How does a small helical protein hold on to a surface that is greasy in one spot and charged in the next? That was the problem posed by this site on an alpha/beta fold hydrolase from Actinomycetes, whose sequence here may be one domain of the protein. Exposed phenylalanines offered flat, oily surface that favors nonpolar partners. Around them stood an arginine, which asks for a negative charge or a hydrogen bond, and acidic residues, which ask for a positive one. A binder had to satisfy both kinds of neighbor with side chains only a turn or so apart.

Every structure and every change in binding below is a computer model's prediction, not a laboratory observation, and whether any of these designs really binds is unknown.

Target, the hydrolase: MSMTTSFTVPVRGGDLTVHELAGSADSPRAVLAVHGITANGLSYATLARRMPEGVRLLAPDLRGRAESSAVAGPWGLAAHAADLVAVLDHLGLGTVPVIGHSMGAYVVALAGSRHPERFQRVVLVDGGIGFPAPDGADIDARLAAVLGPAQAKLSMTFADQDAYLDFLRTNPAITETEALGPAIAADLERYLLHDLVPRDGGMLGSSCIPEAIRTDGRDTMSDTEVLTAAAGLSMPGTLLWAPRGLLNQTPGLLPPELVQFADLGPGLKSEFVPDCNHYSIMFADHALDRVVAALLD

Starting binder, a 72-residue minibinder: GMTEEEVNKILRKQVLKPLRYVLASLMGVKQTIEIQSKEHGATEEKKKLHEIVLELREETMGKLDEVMALEK

Computed backbone of the complex, before any changes:
Amino acid sequence: MSMTTSFTVPVRGGDLTVHELAGSADSPRAVLAVHGITANGLSYATLARRMPEGVRLLAPDLRGRAESSAVAGPWGLAAHAADLVAVLDHLGLGTVPVIGHSMGAYVVALAGSRHPERFQRVVLVDGGIGFPAPDGADIDARLAAVLGPAQAKLSMTFADQDAYLDFLRTNPAITETEALGPAIAADLERYLLHDLVPRDGGMLGSSCIPEAIRTDGRDTMSDTEVLTAAAGLSMPGTLLWAPRGLLNQTPGLLPPELVQFADLGPGLKSEFVPDCNHYSIMFADHALDRVVAALLD
Amino acid sequence: GMTEEEVNKILRKQVLKPLRYVLASLMGVKQTIEIQSKEHGATEEKKKLHEIVLELREETMGKLDEVMALEK
């Protein structure tokens, strides 16, 4: 129903698409929103409807995804962090609140640690802290175990949009999110379908570039700066975390003991969000009430 | 001129750092054992290593609790 506007920002390797999901260039405040590893900027559509008047919500498609799939390397979370600064520079924005979900939380923690003067506050949603994979761990196997269908789609082709959606609906975390209500289901569908691009033979496939996904995943699992970035944050912020994970399983992506003993920057606090999973934390009304409060006061 | 409380805060951080490192390492190994056991079956050696890791993890969390409680 609602139309999004978008524009491009020059970055290393090409032009990054940024969606303006709420507000306008005339809005007195801007918020930057950073999506997860196989997601895209439209994953913030539900949050966008919750933005108060005067708030511009800017959600890039990160390099290697959706409308930014043509941006060339380098890959990795450092590249995403640099792209965020490039977006702010291009728009003439000094300091903004920033939110990241899943991988996006690791990106914004890294960006905030490297560029504290550009980020007024950070909201880390179900990501942004972790523990390193042991030396010699099979990173590909680890990534597949964590992501499940979210990664499996990268090697598949689909006859049409419904085939793609039916595949993703094999994940109970997706169907639980969809069941939250018709407006949320419509937002979810639009975000999921934004990932689809044409393939040979009239087929469809995921826009996500497999090597970009692999490199980003490795950084979240083994890069020391990424895994310690949240400890280096100097601005205020909130780490919101879900009890259930990417496959609706317990414990979630961030086990309780990881959050309990995390080394967080002095202005960061953690907040458990009940009755949700890794995906529904970005859609459920009670979760988004907390997100809006954390972002805007 | 640091105050006694400022010195104690530094010492607590210095003790917390290695404990957090140990906990993170144990969580990584725990996850690896669990993935391997699910994919390839839990051998008796994997079960024993898992038990050792779980015990050390609990002890480390207990020590983290003790040090963090000193901030009250």
């Amino acid at each position: 129903m609602s139309m999004t506007t978008s524009f491009t920002v020059p970055v290393r390797g090409g032009d990054l698409t940024v969606h303006e999901l709420a507000g306008s260039a005339d809005s007195p405040r801007a918020v930057l929103a950073v999506h997860g590893i196989t997601a895209n900027g439209l994953s913030y559509a539900t949050l966008a409807r919750r933005m108060p008047e005067g708030v511009r919500l800017l959600a890039p498609d990160l390099r290697g995804r959706a409308e930014s799939s043509a941006v060339a390397g380098p890959w990795g979370l450092a590249a995403h962090a640099a792209d965020l600064v490039a977006v702010l520079d291009h728009l003439g924005l000094g300091t903004v609140p920033v939110i990241g979900h899943s991988m996006g939380a690791y990106v914004v923690a890294l960006a905030g640690s490297r560029h504290p003067e550009r980020f007024q506050r950070v909201v880390l949603v179900d990501g942004g802290i972790g523990f390193p994979a042991p030396d010699g761990a099979d990173i590909d196997a680890r990534l597949a175990a964590v992501l499940g269908p979210a990664q499996a789609k990268l090697s598949m082709t689909f006859a049409d949009q419904d085939a793609y959606l039916d595949f993703l609906r094999t994940n109970p975390a997706i169907t639980e999110t969809e069941a939250l209500g018709p407006a949320i289901a419509a937002d979810l569908e639009r975000y999921l379908l934004h990932d689809l691009v044409p393939r040979d033979g009239g087929m469809l496939g995921s826009s996500c570039i497999p090597e970009a996904i692999r490199t980003d995943g490795r950084d979240t699992m083994s890069d020391t700066e990424v895994l310690t970035a949240a400890a280096g944050l100097s601005m205020p912020g909130t780490l919101l975390w879900a009890p259930r994970g990417l496959l609706n399983q317990t414990p979630g992506l961030l086990p309780p003991e990881l959050v309990q003993f995390a080394d967080l920057g002095p202005g960061l606090k953690s907040e458990f969000v009940p009755d949700c999973n890794h995906y529904s934390i970005m859609f459920a009304d009670h979760a988004l009430d907390r997100v809006v409060a954390a972002l805007l006061d | 001129g640091m105050t006694e409380e400022e010195v104690n805060k530094i010492l607590r951080k210095q003790v917390l750092k290695p404990l957090r490192y140990v906990l993170a390492s144990l969580m990584g190994v725990k996850q690896t054992i669990e993935i391997q056991s699910k994919e390839h079956g839990a051998t008796e050696e994997k079960k024993k290593l898992h038990e050792i890791v779980l015990e050390l993890r609990e002890e480390t969390m207990g020590k983290l609790d003790e040090v963090m409680a000193l901030e009250k």

Two binder helices formed the modelled interface. On helix 1, L23 lay against the target's F261, while A24 and M27 covered its F131. Further along, the backbone of G28 and the side chains of Q31 and T32 all hydrogen-bonded to the target's R142. R20, on the same helix, formed a salt bridge with the target's D263. Helix 2 brought M61, L64, D65 and M68 to F261, and its R57 paired with the target's E257. Each variant below was built on the working design, meaning the best one so far, and replaced it only if it was predicted to be better.

The first variant carried Q31→Y on helix 1. Q31 had packed against the target's F131 and R142 and hydrogen-bonded to R142. The mutation was predicted to diminish binding, and the working design stayed as it was. Y31 leaned on R142 and V146 but lost both F131 and the hydrogen bond, and the neighboring G28 backbone lost its own bond to R142. The likely reason is that the ring's added contact did not repay the lost polar ones.

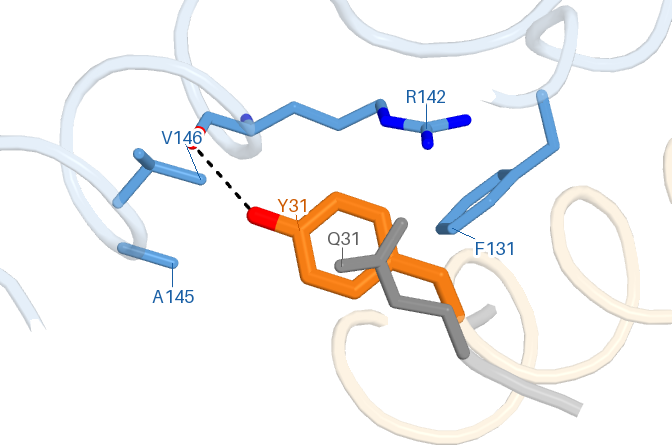
Close-up of Q31→Y, with the old side chain in gray, the new one in orange and the target's F131, R142, A145 and V146 in blue. Each close-up shows one of several predicted models, with close polar atoms joined by dashes; some don't hold up in repeat predictions, and the text doesn't count them.

Next came T32→E, one position along helix 1. T32 had made a single hydrogen bond to the target's R142. Predicted affinity rose, and E32 was carried forward into the working design. The new side chain formed a salt bridge with R142 and also packed against the target's P134 and A137. Charge probably explains much of this: a negative glutamate suits a positive arginine better than a neutral threonine does.

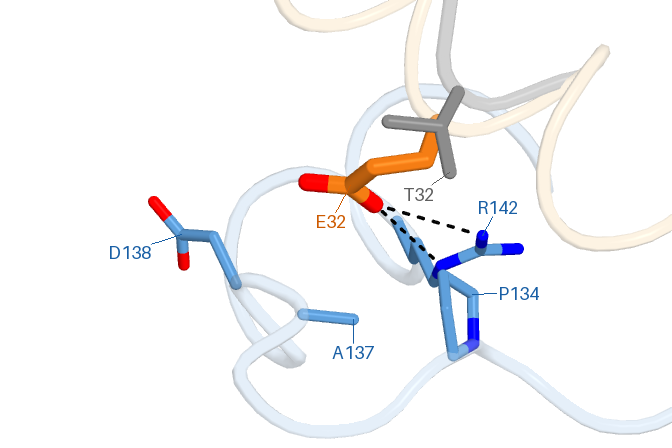
Close-up of T32→E beside the target's P134, A137, D138 and R142.

The third variant returned to position 31 with Q31→W, again replacing the glutamine that touched F131 and R142 and hydrogen-bonded to R142. It underperformed the working design in silico by a wide margin and was set aside. W31 kept its packing on F131 and R142 and added V146, yet the hydrogen bond was gone. Tyrosine had lost that same bond, so the likeliest common cause is the missing polar link to R142.

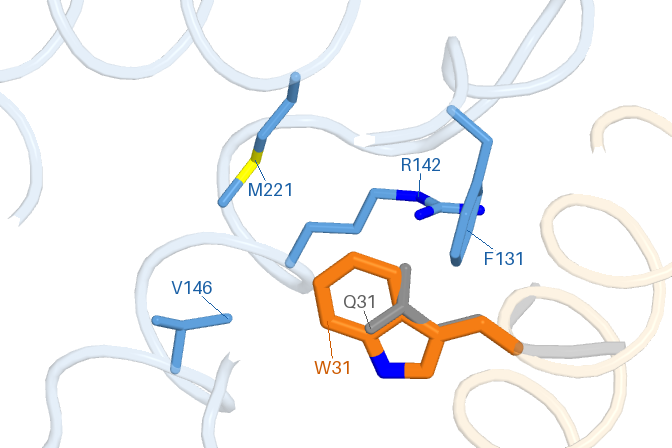
Close-up of Q31→W with the target's F131, R142, V146 and M221.

Attention then moved to helix 2 and D65→L. D65 had hydrogen-bonded to the target's Q260 and packed against F261. Predicted affinity held level, so the mutation was not adopted. L65 still packed on F261 but no longer bonded to Q260. Perhaps a greasier side chain beside the phenylalanine made up for the lost hydrogen bond.

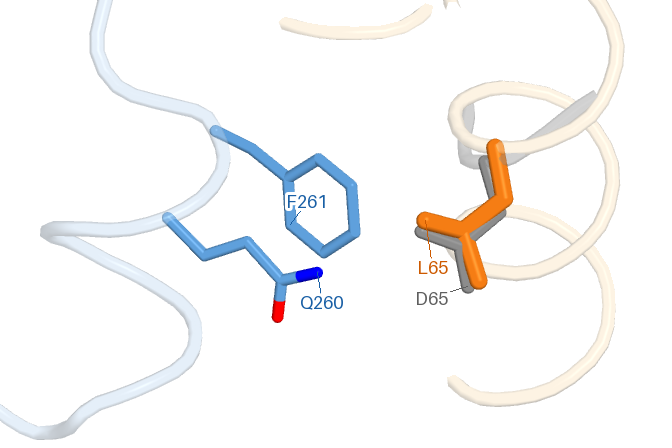
Close-up of D65→L with the target's Q260 and F261.

A double variant, R20→N/E32→Y, altered both ends of the helix 1 contact. In the working design, the R20 side chain hydrogen-bonded to the backbone of the target's F261 and A262 and formed a salt bridge with D263, while E32 held its salt bridge with R142 and packed on P134 and A137. Predicted binding fell steeply, and neither mutation was kept. The model settled on no reliable placement, so there were no new contacts to read. Both mutations removed a charge that had faced an opposite one, which may be the reason, but the pair cannot show which loss mattered more.

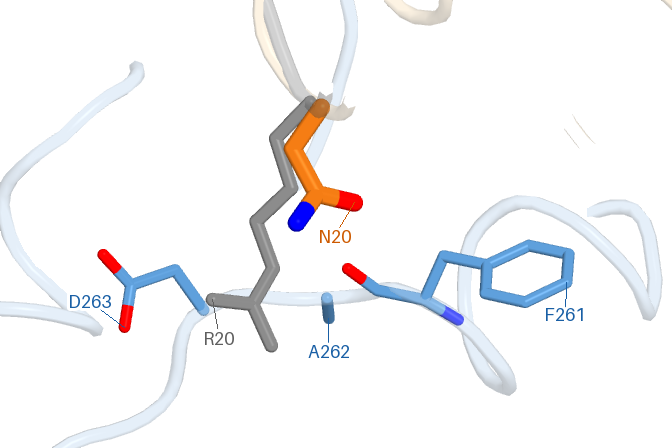
Close-up of R20→N, laid onto the earlier design's pose, with the target's F261, A262 and D263.

Another pair followed: Q31→D/L64→F, one mutation on each helix. Q31 had its hydrogen bond to R142 and its packing on F131 and R142; L64 packed against the target's F261. The modelled interface deteriorated badly, and the working design was retained. Once more the binder could not be placed with confidence, so the contacts do not explain the drop. Aspartate might have been expected to like R142, but with two mutations made together, neither can be singled out.

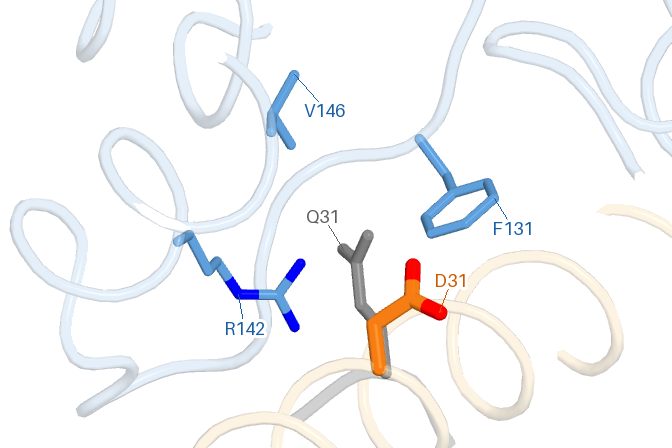
Close-up of Q31→D with the target's F131, R142 and V146.

The variant L23→E put a charge where a leucine had packed on the target's F261. It was predicted to diminish binding severely, and L23 stayed. No trustworthy pose emerged, so what E23 would touch is unknown. Chemistry offers a simple inference: a charged carboxylate is a poor replacement for a nonpolar side chain against a phenylalanine.

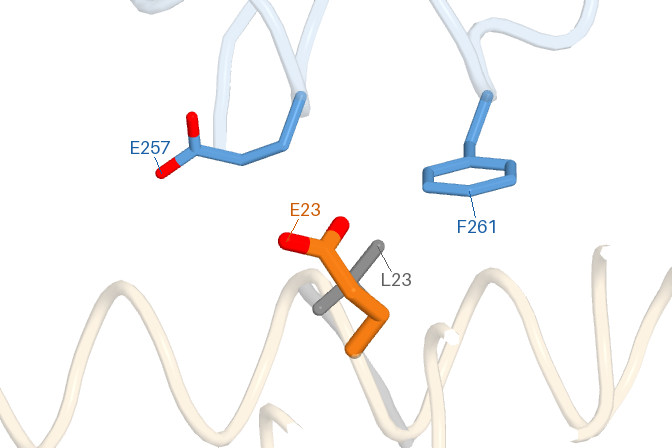
Close-up of L23→E, laid onto the earlier design's pose, with the target's E257 and F261.

With R20→K/Q36→Y, the charge at position 20 was kept but its shape changed. R20 had bonded to the backbone of F261 and A262 and paired with D263; Q36, further along helix 1, came only marginally near the target's D138. The pair was predicted to weaken binding, and it was not carried forward. K20 kept the salt bridge with D263 and packed on F261 but lost the backbone hydrogen bonds, while Y36 was as marginal as the glutamine before it. D65 also lost its packing on F261. Lysine has fewer hydrogen-bonding groups than arginine, which may have contributed, though the two mutations were never separated.

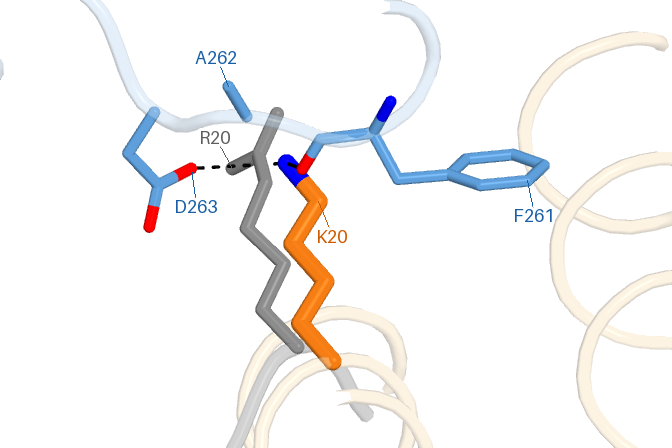
Close-up of R20→K with the target's F261, A262 and D263.

The variant A24→F/M27→L reshaped the greasy middle of helix 1. A24 had touched only the target's F131, whereas M27 reached F131, P255, E257 and L258. The modelled interface improved, and both mutations entered the working design. F24 now packed on F131, L258, F261 and A262; L27 kept F131, E257 and L258 but gave up P255. The gained contacts were all at position 24, where a large aromatic ring offers far more nonpolar surface than alanine's methyl group. That is suggestive only, since the two changes arrived together.

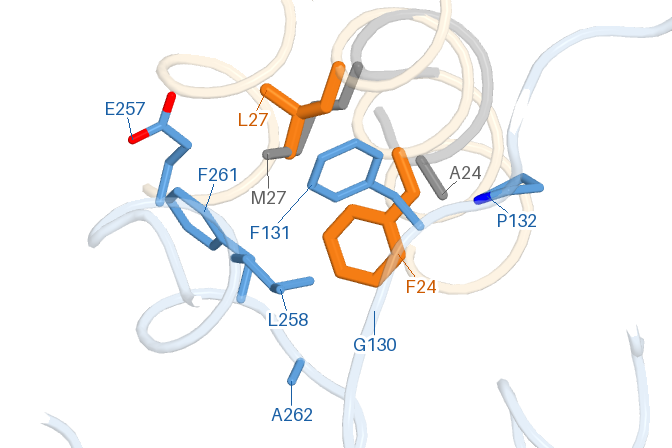
Close-up of A24→F/M27→L with the target's G130, F131, P132, E257, L258, F261 and A262.

L64→F was then tried by itself on helix 2, where L64 packed against F261. This variant fell far short of the working design in silico, and leucine was retained. F64 still packed on F261, but contacts elsewhere disappeared: Q31 with R142, M61 with E257, and D65 with F261. The larger ring may have pushed its surroundings out of place. It also means that L64→F could have been enough to spoil the earlier pair with Q31→D, which leaves aspartate at 31 unresolved.

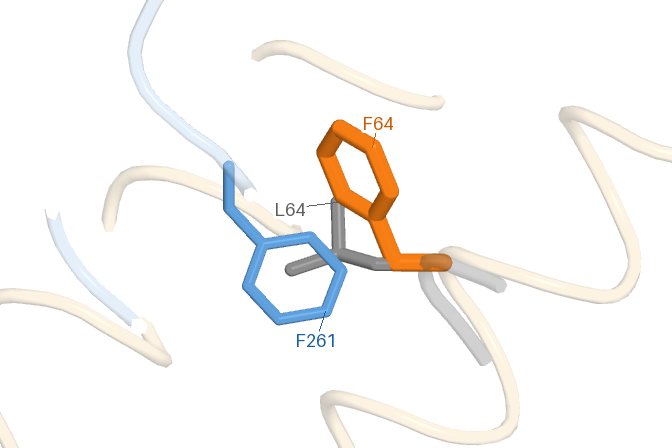
Close-up of L64→F with the target's F261.

The next variant, F24→Y/V29→A, changed two helix 1 residues. F24 packed on F131, L258, F261 and A262; V29 made only a glancing approach to the target's P134. Predicted affinity fell sharply, and the working design was unchanged. Y24 kept F131 and L258 but lost F261 and A262, while A29 remained as peripheral as the valine. A hydroxyl group added amid nonpolar neighbors is a plausible culprit, although the companion mutation prevents a firm verdict.

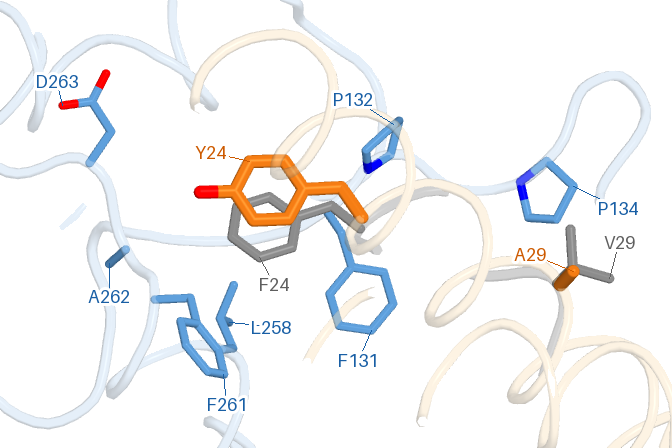
Close-up of F24→Y/V29→A with the target's F131, P132, P134, L258, F261, A262 and D263.

V29→I/M68→R paired that same peripheral valine with M68 of helix 2, which packed on F261. The prediction barely moved, and the variant was not adopted. I29 stayed at the margin near P134. R68 still packed on F261, and its side chain added a hydrogen bond to the backbone of the target's Q260. Any benefit from that bond may have been offset by the cost of placing a charged residue beside a phenylalanine.

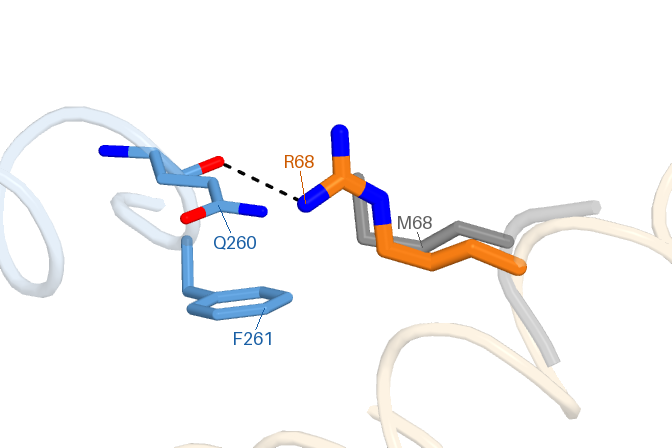
Close-up of M68→R with the target's Q260 and F261.

Y21→K tested a helix 1 residue that made no steady contact with the target. Predicted binding was essentially unchanged, and the tyrosine was kept. K21 made no steady contact either, so a swap of ring for charge had little at the interface to act on.

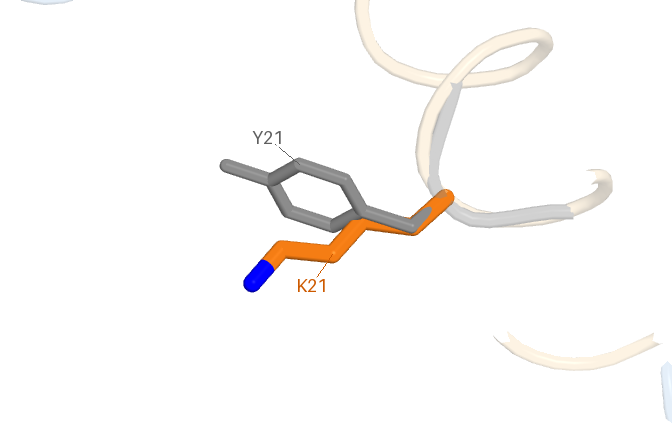
Close-up of Y21→K, where no target residue is close enough to be drawn.

L23→F came back to the leucine that packed on F261, this time with an aromatic replacement. The mutation was predicted to diminish binding greatly, and L23 remained. F23 held on to F261 and gained E257, but Q31 lost its packing on R142 and M61 lost its own on E257. Size is the likely problem, since the bulkier ring was nonpolar yet came at its neighbors' expense.

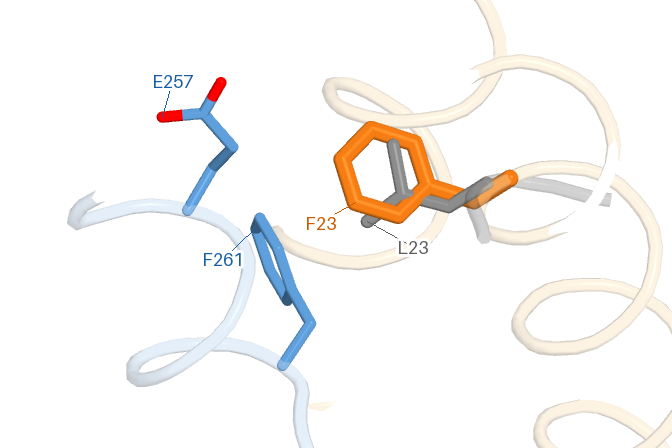
Close-up of L23→F with the target's E257 and F261.

The last variant, E32→L, removed the charge that made the salt bridge with R142 and the side chain that packed on P134 and A137. Predicted affinity dropped heavily, and E32 was kept. L32 packed only on P134, and Q31 lost its packing on R142. A nonpolar leucine cannot answer the arginine's positive charge, which is probably the main loss.

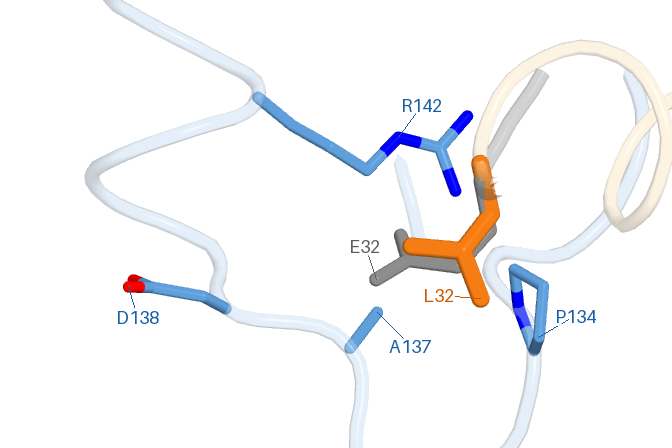
Close-up of E32→L with the target's P134, A137, D138 and R142.

The overall best was therefore the starting binder with T32→E, A24→F and M27→L, and it was predicted to bind far better than the start.

Final binder: GMTEEEVNKILRKQVLKPLRYVLFSLLGVKQEIEIQSKEHGATEEKKKLHEIVLELREETMGKLDEVMALEK

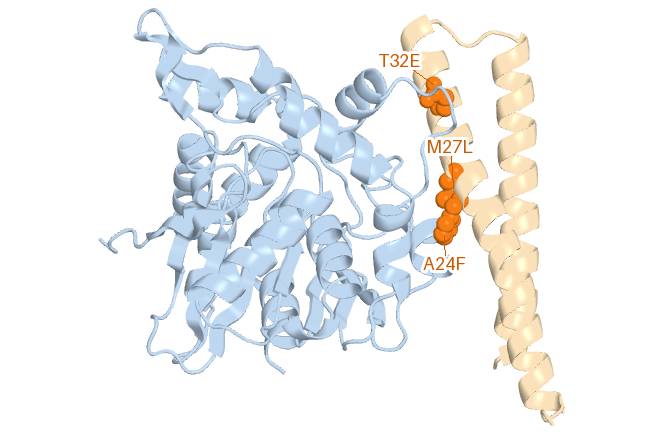
The whole final complex, with the target in pale blue, the binder in pale orange and the side chains that differ from the start as orange spheres.

What, then, do the predictions favor against this target? At position 32 they favor an acid facing R142: glutamate improved on threonine, and leucine in its place was much worse. Beside it, glutamine at 31 served best, since tyrosine and tryptophan both lost its hydrogen bond to R142; aspartate was seen only alongside L64→F and remains an open question.

Around F261, the predictions favor leucine at 23 and 64, nonpolar but not bulky. Phenylalanine was costly at both positions, and so was glutamate at 23. Position 24 is where a large ring seems welcome, with leucine at 27, though that pair was never split. Tyrosine at 24 looked poor, with the doubt that V29→A came with it. Arginine at 20 appears worth keeping near D263 and the F261 backbone, but both of its replacements were tested with a second mutation.

Some positions were more forgiving. Leucine at 65 and lysine at 21 changed little, as did arginine at 68 in company with V29→I. G28, R57 and M61 also touch the target but were never varied, so their importance is untested. The main things to avoid are a greasy residue opposite R142, a charge at 23, and extra bulk at 23, 31 or 64, where a new contact can cost more than it brings.